# Nanobody mutations against an RNA ligase domain-containing protein

The target, an RNA ligase domain-containing protein from the PVC group: MPVPNAENIVRAVTTEKYDGERISPSLFEGRDASVSRLAVVPLEDQWELLRRHVEKPPQRLLALLGEINVGTLARIGLNYAPQPTVLTVEAAPLPEFPSHGVIPQKITRGLATQIVRNLTRHAGPTA

The starting nanobody: QVQLVESGGGPVEAGGSLRLSCAASGRTSDIFIMAWFRQAPGKEREFLSVLLWETGYTSIADSVKGRFTMSRDPAKITVYLQMNGLKPEDTAVYYCAASVRLRSPGTDSEANFADWGQGTQVTVSS

Predicted starting complex, target first:
């Protein structure tokens, strides 16, 4: 089920993909990148949800949420000059992850770099 | 390179409390993650707690959750381990460790704790 262009999504940015300054393009590189729909779970509730799915302390912590509009994601793909790519988000709910979605298309490093540069970053709650 | 110095260990009675400190110096602007570990004689090093420096977010190992808490003082560039309800099985050398920048940005690599303190002994008597 395609997710509407009007929706915003977040992708968990772990300490494996973020060094305190830069987000690695490997965050999106490959197929079936997992995202979470903000229309299903609001931003403030995403932290606990995503920590349960992505964290493996001490090696991997959830450092940031990277937010992007689905329509903006699609535009980045179509405007990717080396190889215009149709990027979509497909709803893929799971019982423990009702907001789950995927970007099914193959994302190359160059395209992933453009996506990462367009994320709105959300730092987590302070202790 | 970051230098780490633990303090606050020592003998303590079962049921007691200790607060360990780990002061960081050197290239402290590179610190990304700080952590506490412990190692009892003849046992593998055990993860206890980790802190994300940017936000102060902490994660505590299940084995000590509810008894140990980790915190920081960003002005002193210091992390703490508050240990309550200590038991004889908590007897160990406690180590502070730091991770700086990912080794290979753009790859799926785990945090690398390259900087370690010398450790501080905690001995819990019954």
């Amino acid at each position: 089920m395609p997710v509407p262009n009007a929706e915003n999504i977040v992708r968990a940015v772990t300490t494996e993909k973020y060094d305190g300054e830069r987000i690695s393009p490997s965050l999106f590189e490959g197929r079936d990148a997992s995202v979470s729909r903000l229309a299903v779970v609001p931003l403030e509730d995403q932290w606990e949800l995503l920590r349960r799915h992505v964290e493996k302390p001490p090696q991997r912590l959830l450092a940031l949420l990277g937010e992007i509009n689905v329509g903006t994601l699609a535009r980045i793909g179509l405007n990717y000059a080396p190889q215009p790519t149709v990027l979509t988000v497909e709803a893929a709910p799971l019982p423990e992850f009702p907001s789950h979605g995927v970007i099914p298309q193959k994302i190359t490093r160059g395209l992933a770099t453009q996506i990462v540069r367009n994320l709105t970053r959300h730092a987590g709650p302070t202790a | 390179q970051v230098q780490l110095v633990e303090s606050g260990g020592g003998p303590v009675e079962a049921g007691g409390s200790l607060r360990l400190s780990c002061a960081a110096s050197g290239r402290t602007s590179d610190i990304f993650i700080m952590a506490w570990f412990r190692q009892a004689p003849g046992k593998e090093r055990e993860f206890l707690s980790v802190l994300l420096w940017e936000t102060g977010y902490t994660s505590i190992a299940d084995s000590v959750k509810g008894r140990f808490t980790m915190s920081r003082d960003p002005a002193k560039i210091t992390v703490y381990l508050q240990m309550n309800g200590l038991k004889p099985e908590d007897t160990a050398v406690y180590y502070c460790a730091a991770s700086v920048r990912l080794r290979s940005p753009g790859t799926d690599s785990e945090a690398n704790f390259a900087d370690w303190g010398q450790g501080t002994q905690v001995t819990v008597s019954s």

The site included target loops around Thr15–Arg22 and Glu55–Leu62, Trp47 and Arg51 in helical structure, Ala63 on a strand, and the Ala123–Ala127 tail. Nothing here was measured; every structure and outcome was predicted.

Numbering is sequential along each chain, not by an antibody scheme. Mutated residues are always the nanobody's, and the residues they touch are the target's. Each step was built on and compared with the best design so far, called the reference.

## CDR2 and its neighbors

Step 1 put leucine in place of Tyr57, arginine in place of Ser59 and phenylalanine in place of Leu102. Tyr57 had lain against Arg51 and hydrogen-bonded to Glu55, Ser59 had touched Pro57, and Leu102 had grazed Asp19. With these in place, predicted binding was far weaker. No reliable pose emerged, though leucine's inability to keep the tyrosine's hydrogen bond may have contributed.

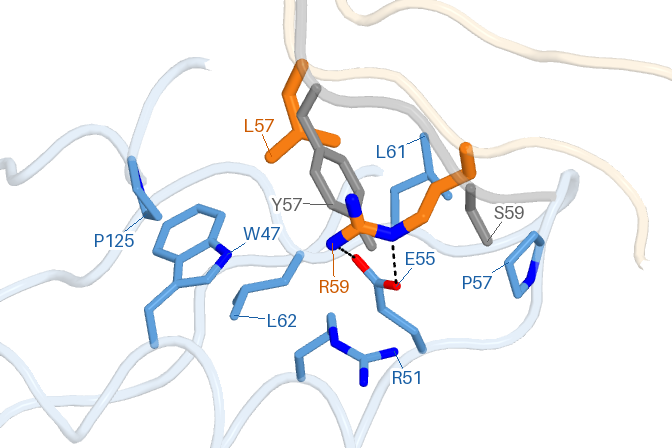
Arginine in place of Ser59 and leucine in place of Tyr57 near target Arg51, Glu55 and Pro57, with old side chains gray, new ones orange and target residues blue. Dashes in these pictures mark polar contacts in a single prediction; a bond that most other predictions lack is treated as absent in the text.

Step 2 tried threonine in place of Gly56, which had brushed Ala127, and tyrosine in place of Leu102, at the edge of Asp19. The variant was predicted to bind worse and could not be placed with confidence. Such light contacts did not explain the loss.

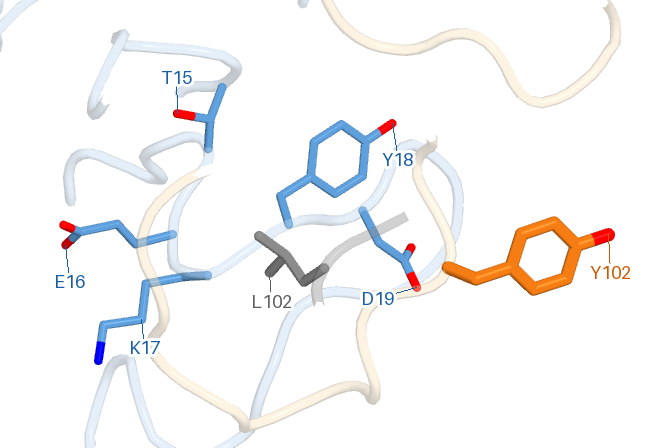
Tyrosine in place of Leu102, overlaid on the earlier pose near target Tyr18 and Asp19.

Step 3 changed the same lightly touching pair, with phenylalanine in place of Gly56 and glutamate in place of Leu102. This was expected to weaken binding greatly. The pose was uncertain, but a carboxylate beside Asp19 could have been repelled, or the nanobody's loop may have needed glycine's flexibility.

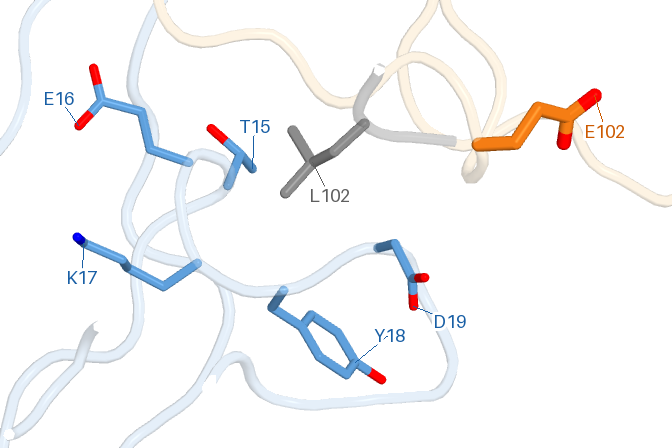
Glutamate in place of Leu102, overlaid on the earlier pose near target Tyr18 and Asp19.

Step 4 used glycine in place of Ile33, serine in place of Val50 and phenylalanine in place of Leu52. Ile33 had rested on Thr15, Val50 on Pro58 and Leu61, and Leu52 on Ala63. The modelled verdict was a much worse binder, with no dependable pose. Stripping nonpolar surface from two positions while enlarging the third plausibly spoiled the fit.

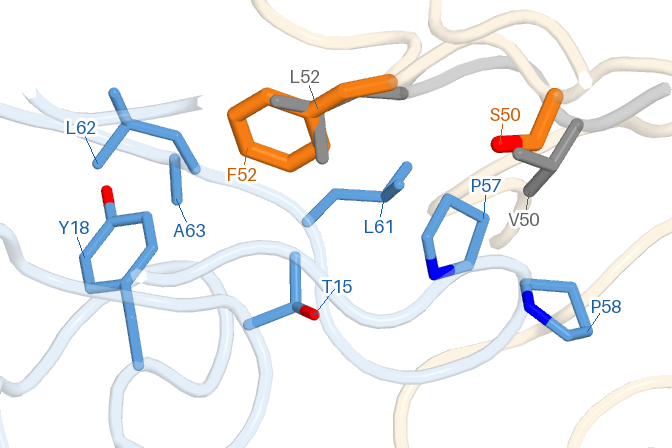
Phenylalanine in place of Leu52 and serine in place of Val50 near target Pro58, Leu61 and Ala63.

Step 5 introduced asparagine in place of Thr55, which had skimmed the target's tail, and aspartate in place of Gly106, whose backbone had hydrogen-bonded to Ser24. The complex was predicted to be tighter, and this became the reference.

The pose shifted. Asn55 hydrogen-bonded to the backbone of Ala123 and made a backbone-to-backbone bond with Ala127, while Asp106 met Gln59. The nanobody's Leu52, Glu54 and Ser59 gained Leu61, Ala123 and Pro58 respectively, while its Phe32 and Ile33 left Thr15 and its Phe47 left Pro57. An amide suits exposed backbone, so anchoring the tail may have helped, but neither mutation was tested alone.

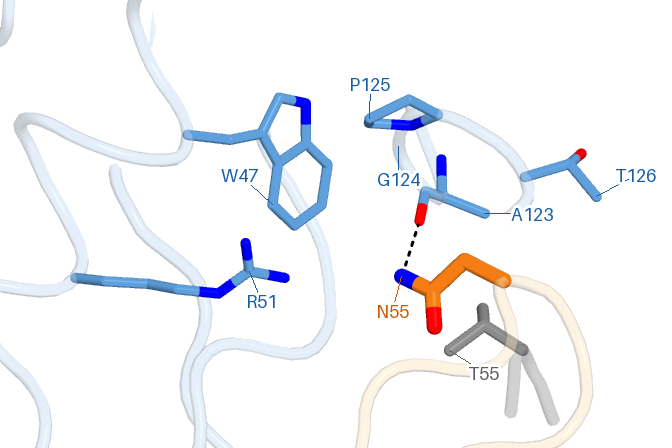
Asparagine in place of Thr55 beside target Ala123 to Thr126.

## Around the target's charged residues

Step 6 put tyrosine in place of both Arg101 and Thr107. Arg101 had touched Asp19 and formed a salt bridge with Glu21; Thr107 had touched Thr15 and hydrogen-bonded to the backbone of Pro58 and Gln59. This nanobody was predicted to bind far less avidly, and its pose was unresolved. Losing the positive charge and crowding position 107 were both possible causes.

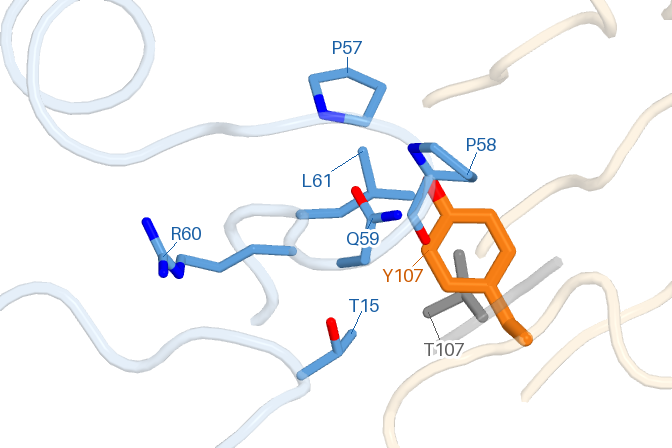
Tyrosine in place of Thr107 near target Thr15, Pro58 and Gln59.

Step 7 placed arginine in place of Tyr57, which had contacted Arg51 and Leu61 and hydrogen-bonded to Glu55. With arginine there, computed binding was stronger, and the mutation was kept. Arg57 formed a salt bridge with Glu55 and still lay against Arg51, and the nanobody's Phe32 regained Thr15. The new ion pair apparently outweighed the like charge nearby.

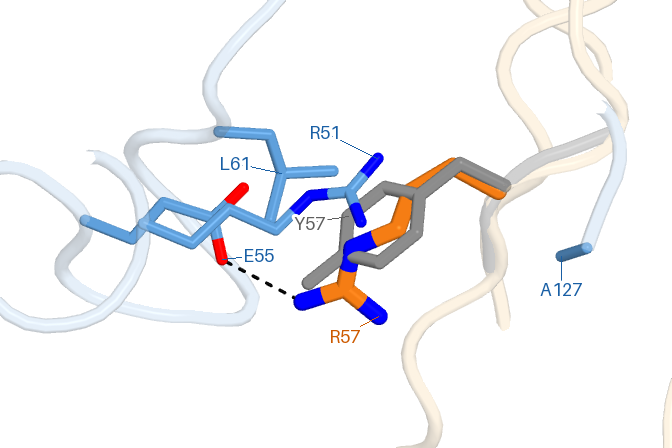
Arginine in place of Tyr57 near target Arg51, Glu55 and Leu61.

Step 8 combined leucine in place of Phe32, tyrosine in place of Arg101 and phenylalanine in place of Leu102. Phe32 had covered Thr15, Tyr18, Asp19, Gly20 and Ala63, and Arg101 had paired with Asp19 and Glu21. Leu102 had touched Thr15 and shared a backbone hydrogen bond with Asp19. The variant was predicted to bind much worse, without a trustworthy pose. All three gripped the same target loop, so the blame could not be divided.

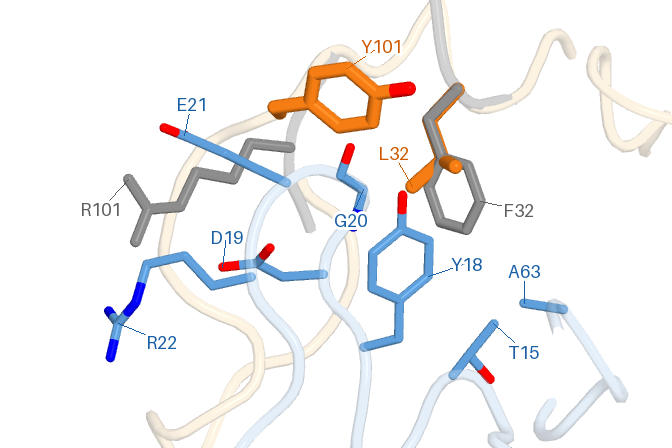
Leucine in place of Phe32 and tyrosine in place of Arg101, overlaid on the earlier pose near target Tyr18 to Arg22.

## Along CDR3

Step 9 tested proline in place of Asp108, which had rested against Gln59. It was expected to weaken binding sharply, and no convincing pose was found. Proline restricts the backbone, which may not have suited CDR3 with the neighbors it had here.

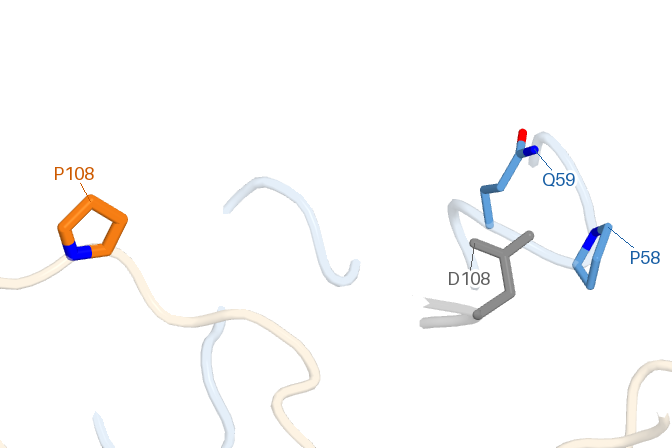
Proline in place of Asp108, overlaid on the earlier pose near target Pro58 and Gln59.

Step 10 tried isoleucine in place of Leu102, the residue touching Thr15 and bonded through its backbone to Asp19. The prediction was a far worse binder with an uncertain pose. The two side chains are isomers, which suggested that shape mattered here beyond hydrophobicity.

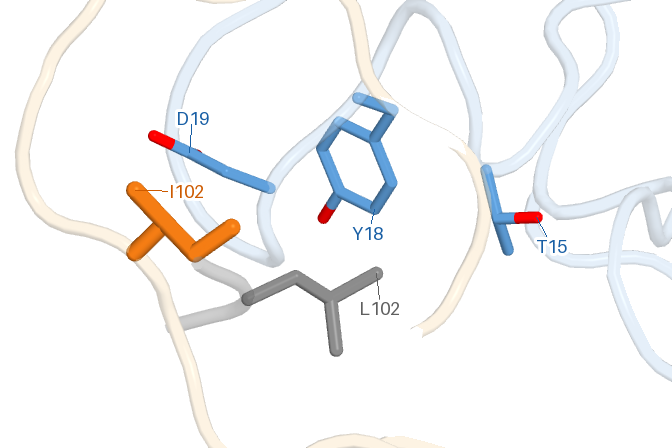
Isoleucine in place of Leu102 near target Thr15, Tyr18 and Asp19.

Step 11 brought tryptophan in place of Leu52, threonine in place of Val100 and lysine in place of Pro105. Leu52 had sat on Leu61, and Val100 had grazed Asp19 and Gly20. Pro105 had touched Glu16 and Arg60, with a backbone hydrogen bond to Thr15. The modelled complex was much looser and had no reliable geometry. Tryptophan may have been too bulky, or CDR3 may have missed its proline.

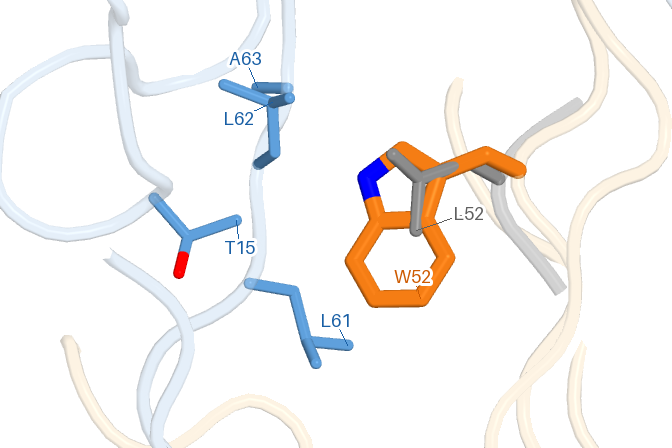
Tryptophan in place of Leu52 near target Leu61 and Ala63.

Step 12 put glycine in place of Leu102, removing the side chain that had met Thr15 and Asp19. This nanobody was predicted to bind far less avidly. The backbone bond to Asp19 survived, but the pose moved. The nanobody's Ile33 and Phe47 picked up contacts, while its Arg57 lost the Glu55 salt bridge, Phe32 lost Ala63 and Ser59 lost Pro58. Leucine's side chain therefore seemed to help set the orientation of the whole binder.

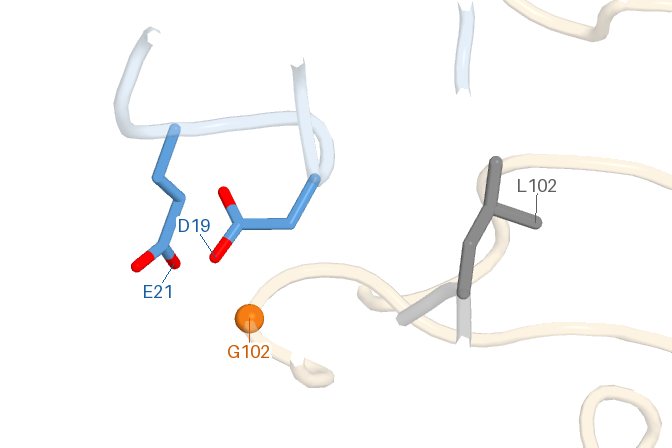
Glycine in place of Leu102 near target Asp19 and Glu21, with the old binder overlaid on the new pose.

Step 13 combined glycine in place of Ser59, isoleucine in place of Thr107 and proline in place of Asp108. Ser59 had touched Pro58 and Leu61, Thr107 had touched Thr15 and bonded to the backbone of Pro58 and Gln59, and Asp108 had met Gln59. With all three in place, predicted binding was stronger, and they were carried forward.

Ile107 gave up the Pro58 hydrogen bond but kept the backbone bond to Gln59 and nestled against Thr15, Gln59 and Leu61. Pro108 also lay on Gln59, which the nanobody's Asp106 no longer touched, and Gly59 only brushed the target. Better nonpolar packing was a plausible gain. Since the proline alone had fared badly, its effect seemed to depend on the accompanying mutations.

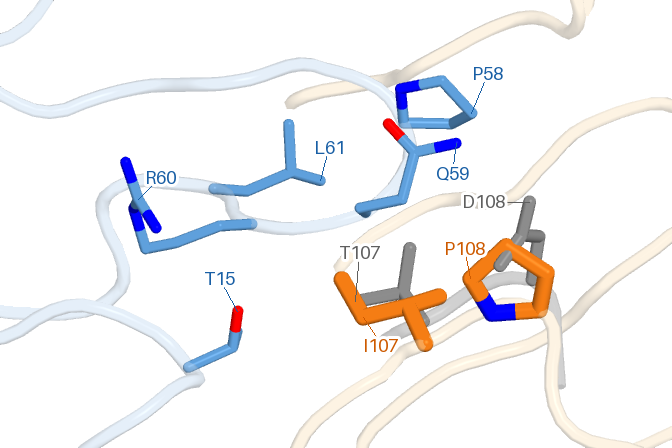
Isoleucine in place of Thr107 and proline in place of Asp108 near target Thr15, Gln59 and Leu61.

## The loop around target Asp19

Step 14 used serine in place of Arg101, the partner of Asp19 and Glu21, and valine in place of Leu102, which had lain against Asp19. The variant was predicted to bind worse. Val102 kept both the packing and the backbone bond to Asp19, but Ser101 hardly reached the target. The nanobody's Leu52 gained Thr15, while Asn55 and Ile107 lost their backbone bonds to Ala127 and Gln59, and Ile107 left Leu61. The missing salt bridges were a likely cost, though valine may have contributed.

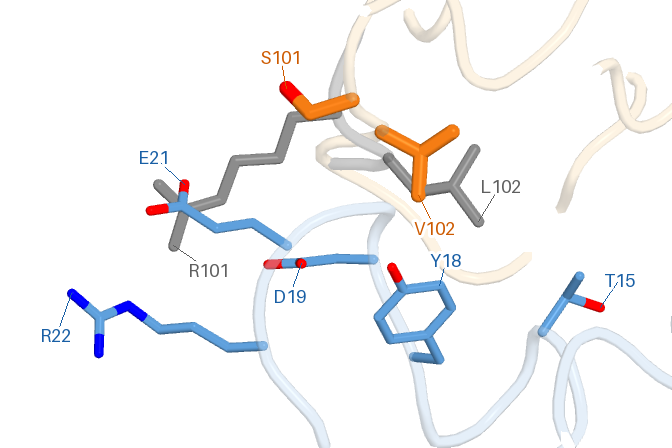
Valine in place of Leu102 and serine in place of Arg101 near target Asp19, Glu21 and Arg22.

Step 15 put proline in place of Phe32, lysine in place of Leu52 and glycine in place of Glu54. Phe32 had covered Thr15 and Tyr18–Gly20, Leu52 had touched Leu61 and Ala63, and Glu54 had touched Ala123. The set was expected to weaken binding greatly, and gave no credible pose. Losing the ring and putting a charge against nonpolar residues could each have hurt.

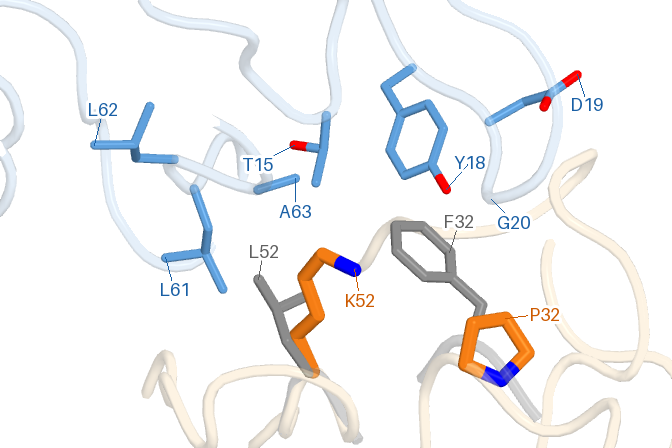
Proline in place of Phe32 and lysine in place of Leu52, overlaid on the earlier pose near target Tyr18, Leu61 and Ala63.

Step 16 tested only leucine in place of Phe32, the ring spanning Thr15 and Tyr18–Gly20. The computed result was a much worse binder that could not be positioned reliably. A smaller, branched side chain probably could not cover that loop as a flat ring did.

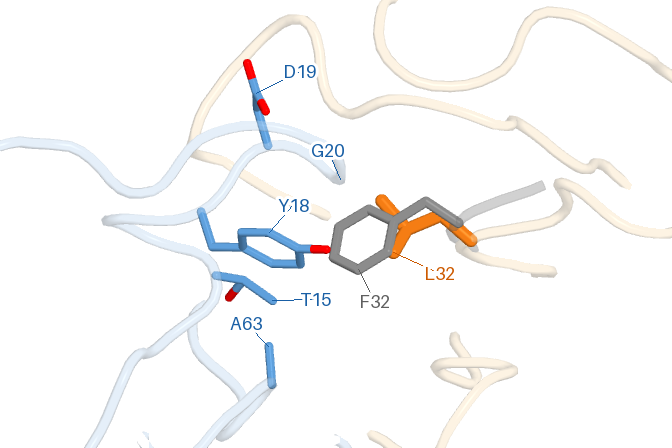
Leucine in place of Phe32 near target Thr15, Tyr18, Asp19 and Gly20.

## What the target wants from a binder

The best design came from step 13 and carried Asn55, Arg57, Gly59, Asp106, Ile107 and Pro108. It was predicted to bind far better than the starting nanobody, with a confidently modelled interface.

Its sequence: QVQLVESGGGPVEAGGSLRLSCAASGRTSDIFIMAWFRQAPGKEREFLSVLLWENGRTGIADSVKGRFTMSRDPAKITVYLQMNGLKPEDTAVYYCAASVRLRSPDIPSEANFADWGQGTQVTVSS

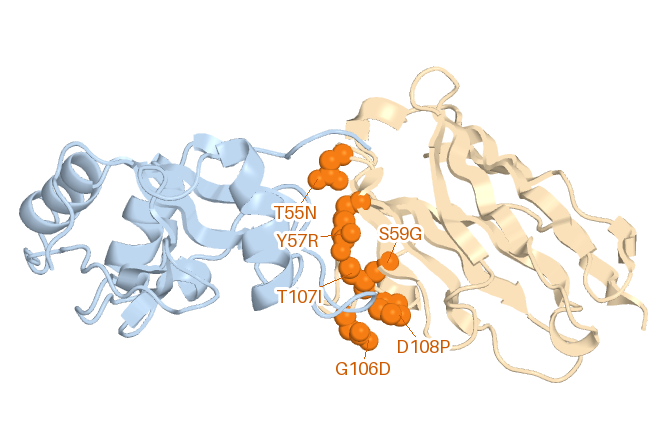
The whole final complex, with the target pale blue, the binder pale orange and side chains that differ from the start as orange spheres.

At the target's Thr15–Glu21 loop, the predictions favored phenylalanine at nanobody position 32, leucine at 102 and arginine at 101 facing the acidic residues. Across the target's Glu55–Ala63 stretch, they favored arginine at nanobody position 57 for the salt bridge, leucine at 52 for nonpolar packing, and Ile107 together with Gly59 and Pro108. The target's tail suited the nanobody's Asn55, introduced alongside Asp106. Single mutations backed the choices at 32, 57 and 102; the rest depended on combinations.

The predictions argued against shrinking Phe32, reshaping Leu102 or adding Pro108 by itself. Less directly, they discouraged removing Arg101's charge, replacing Gly56, or putting bulk or charge at position 52.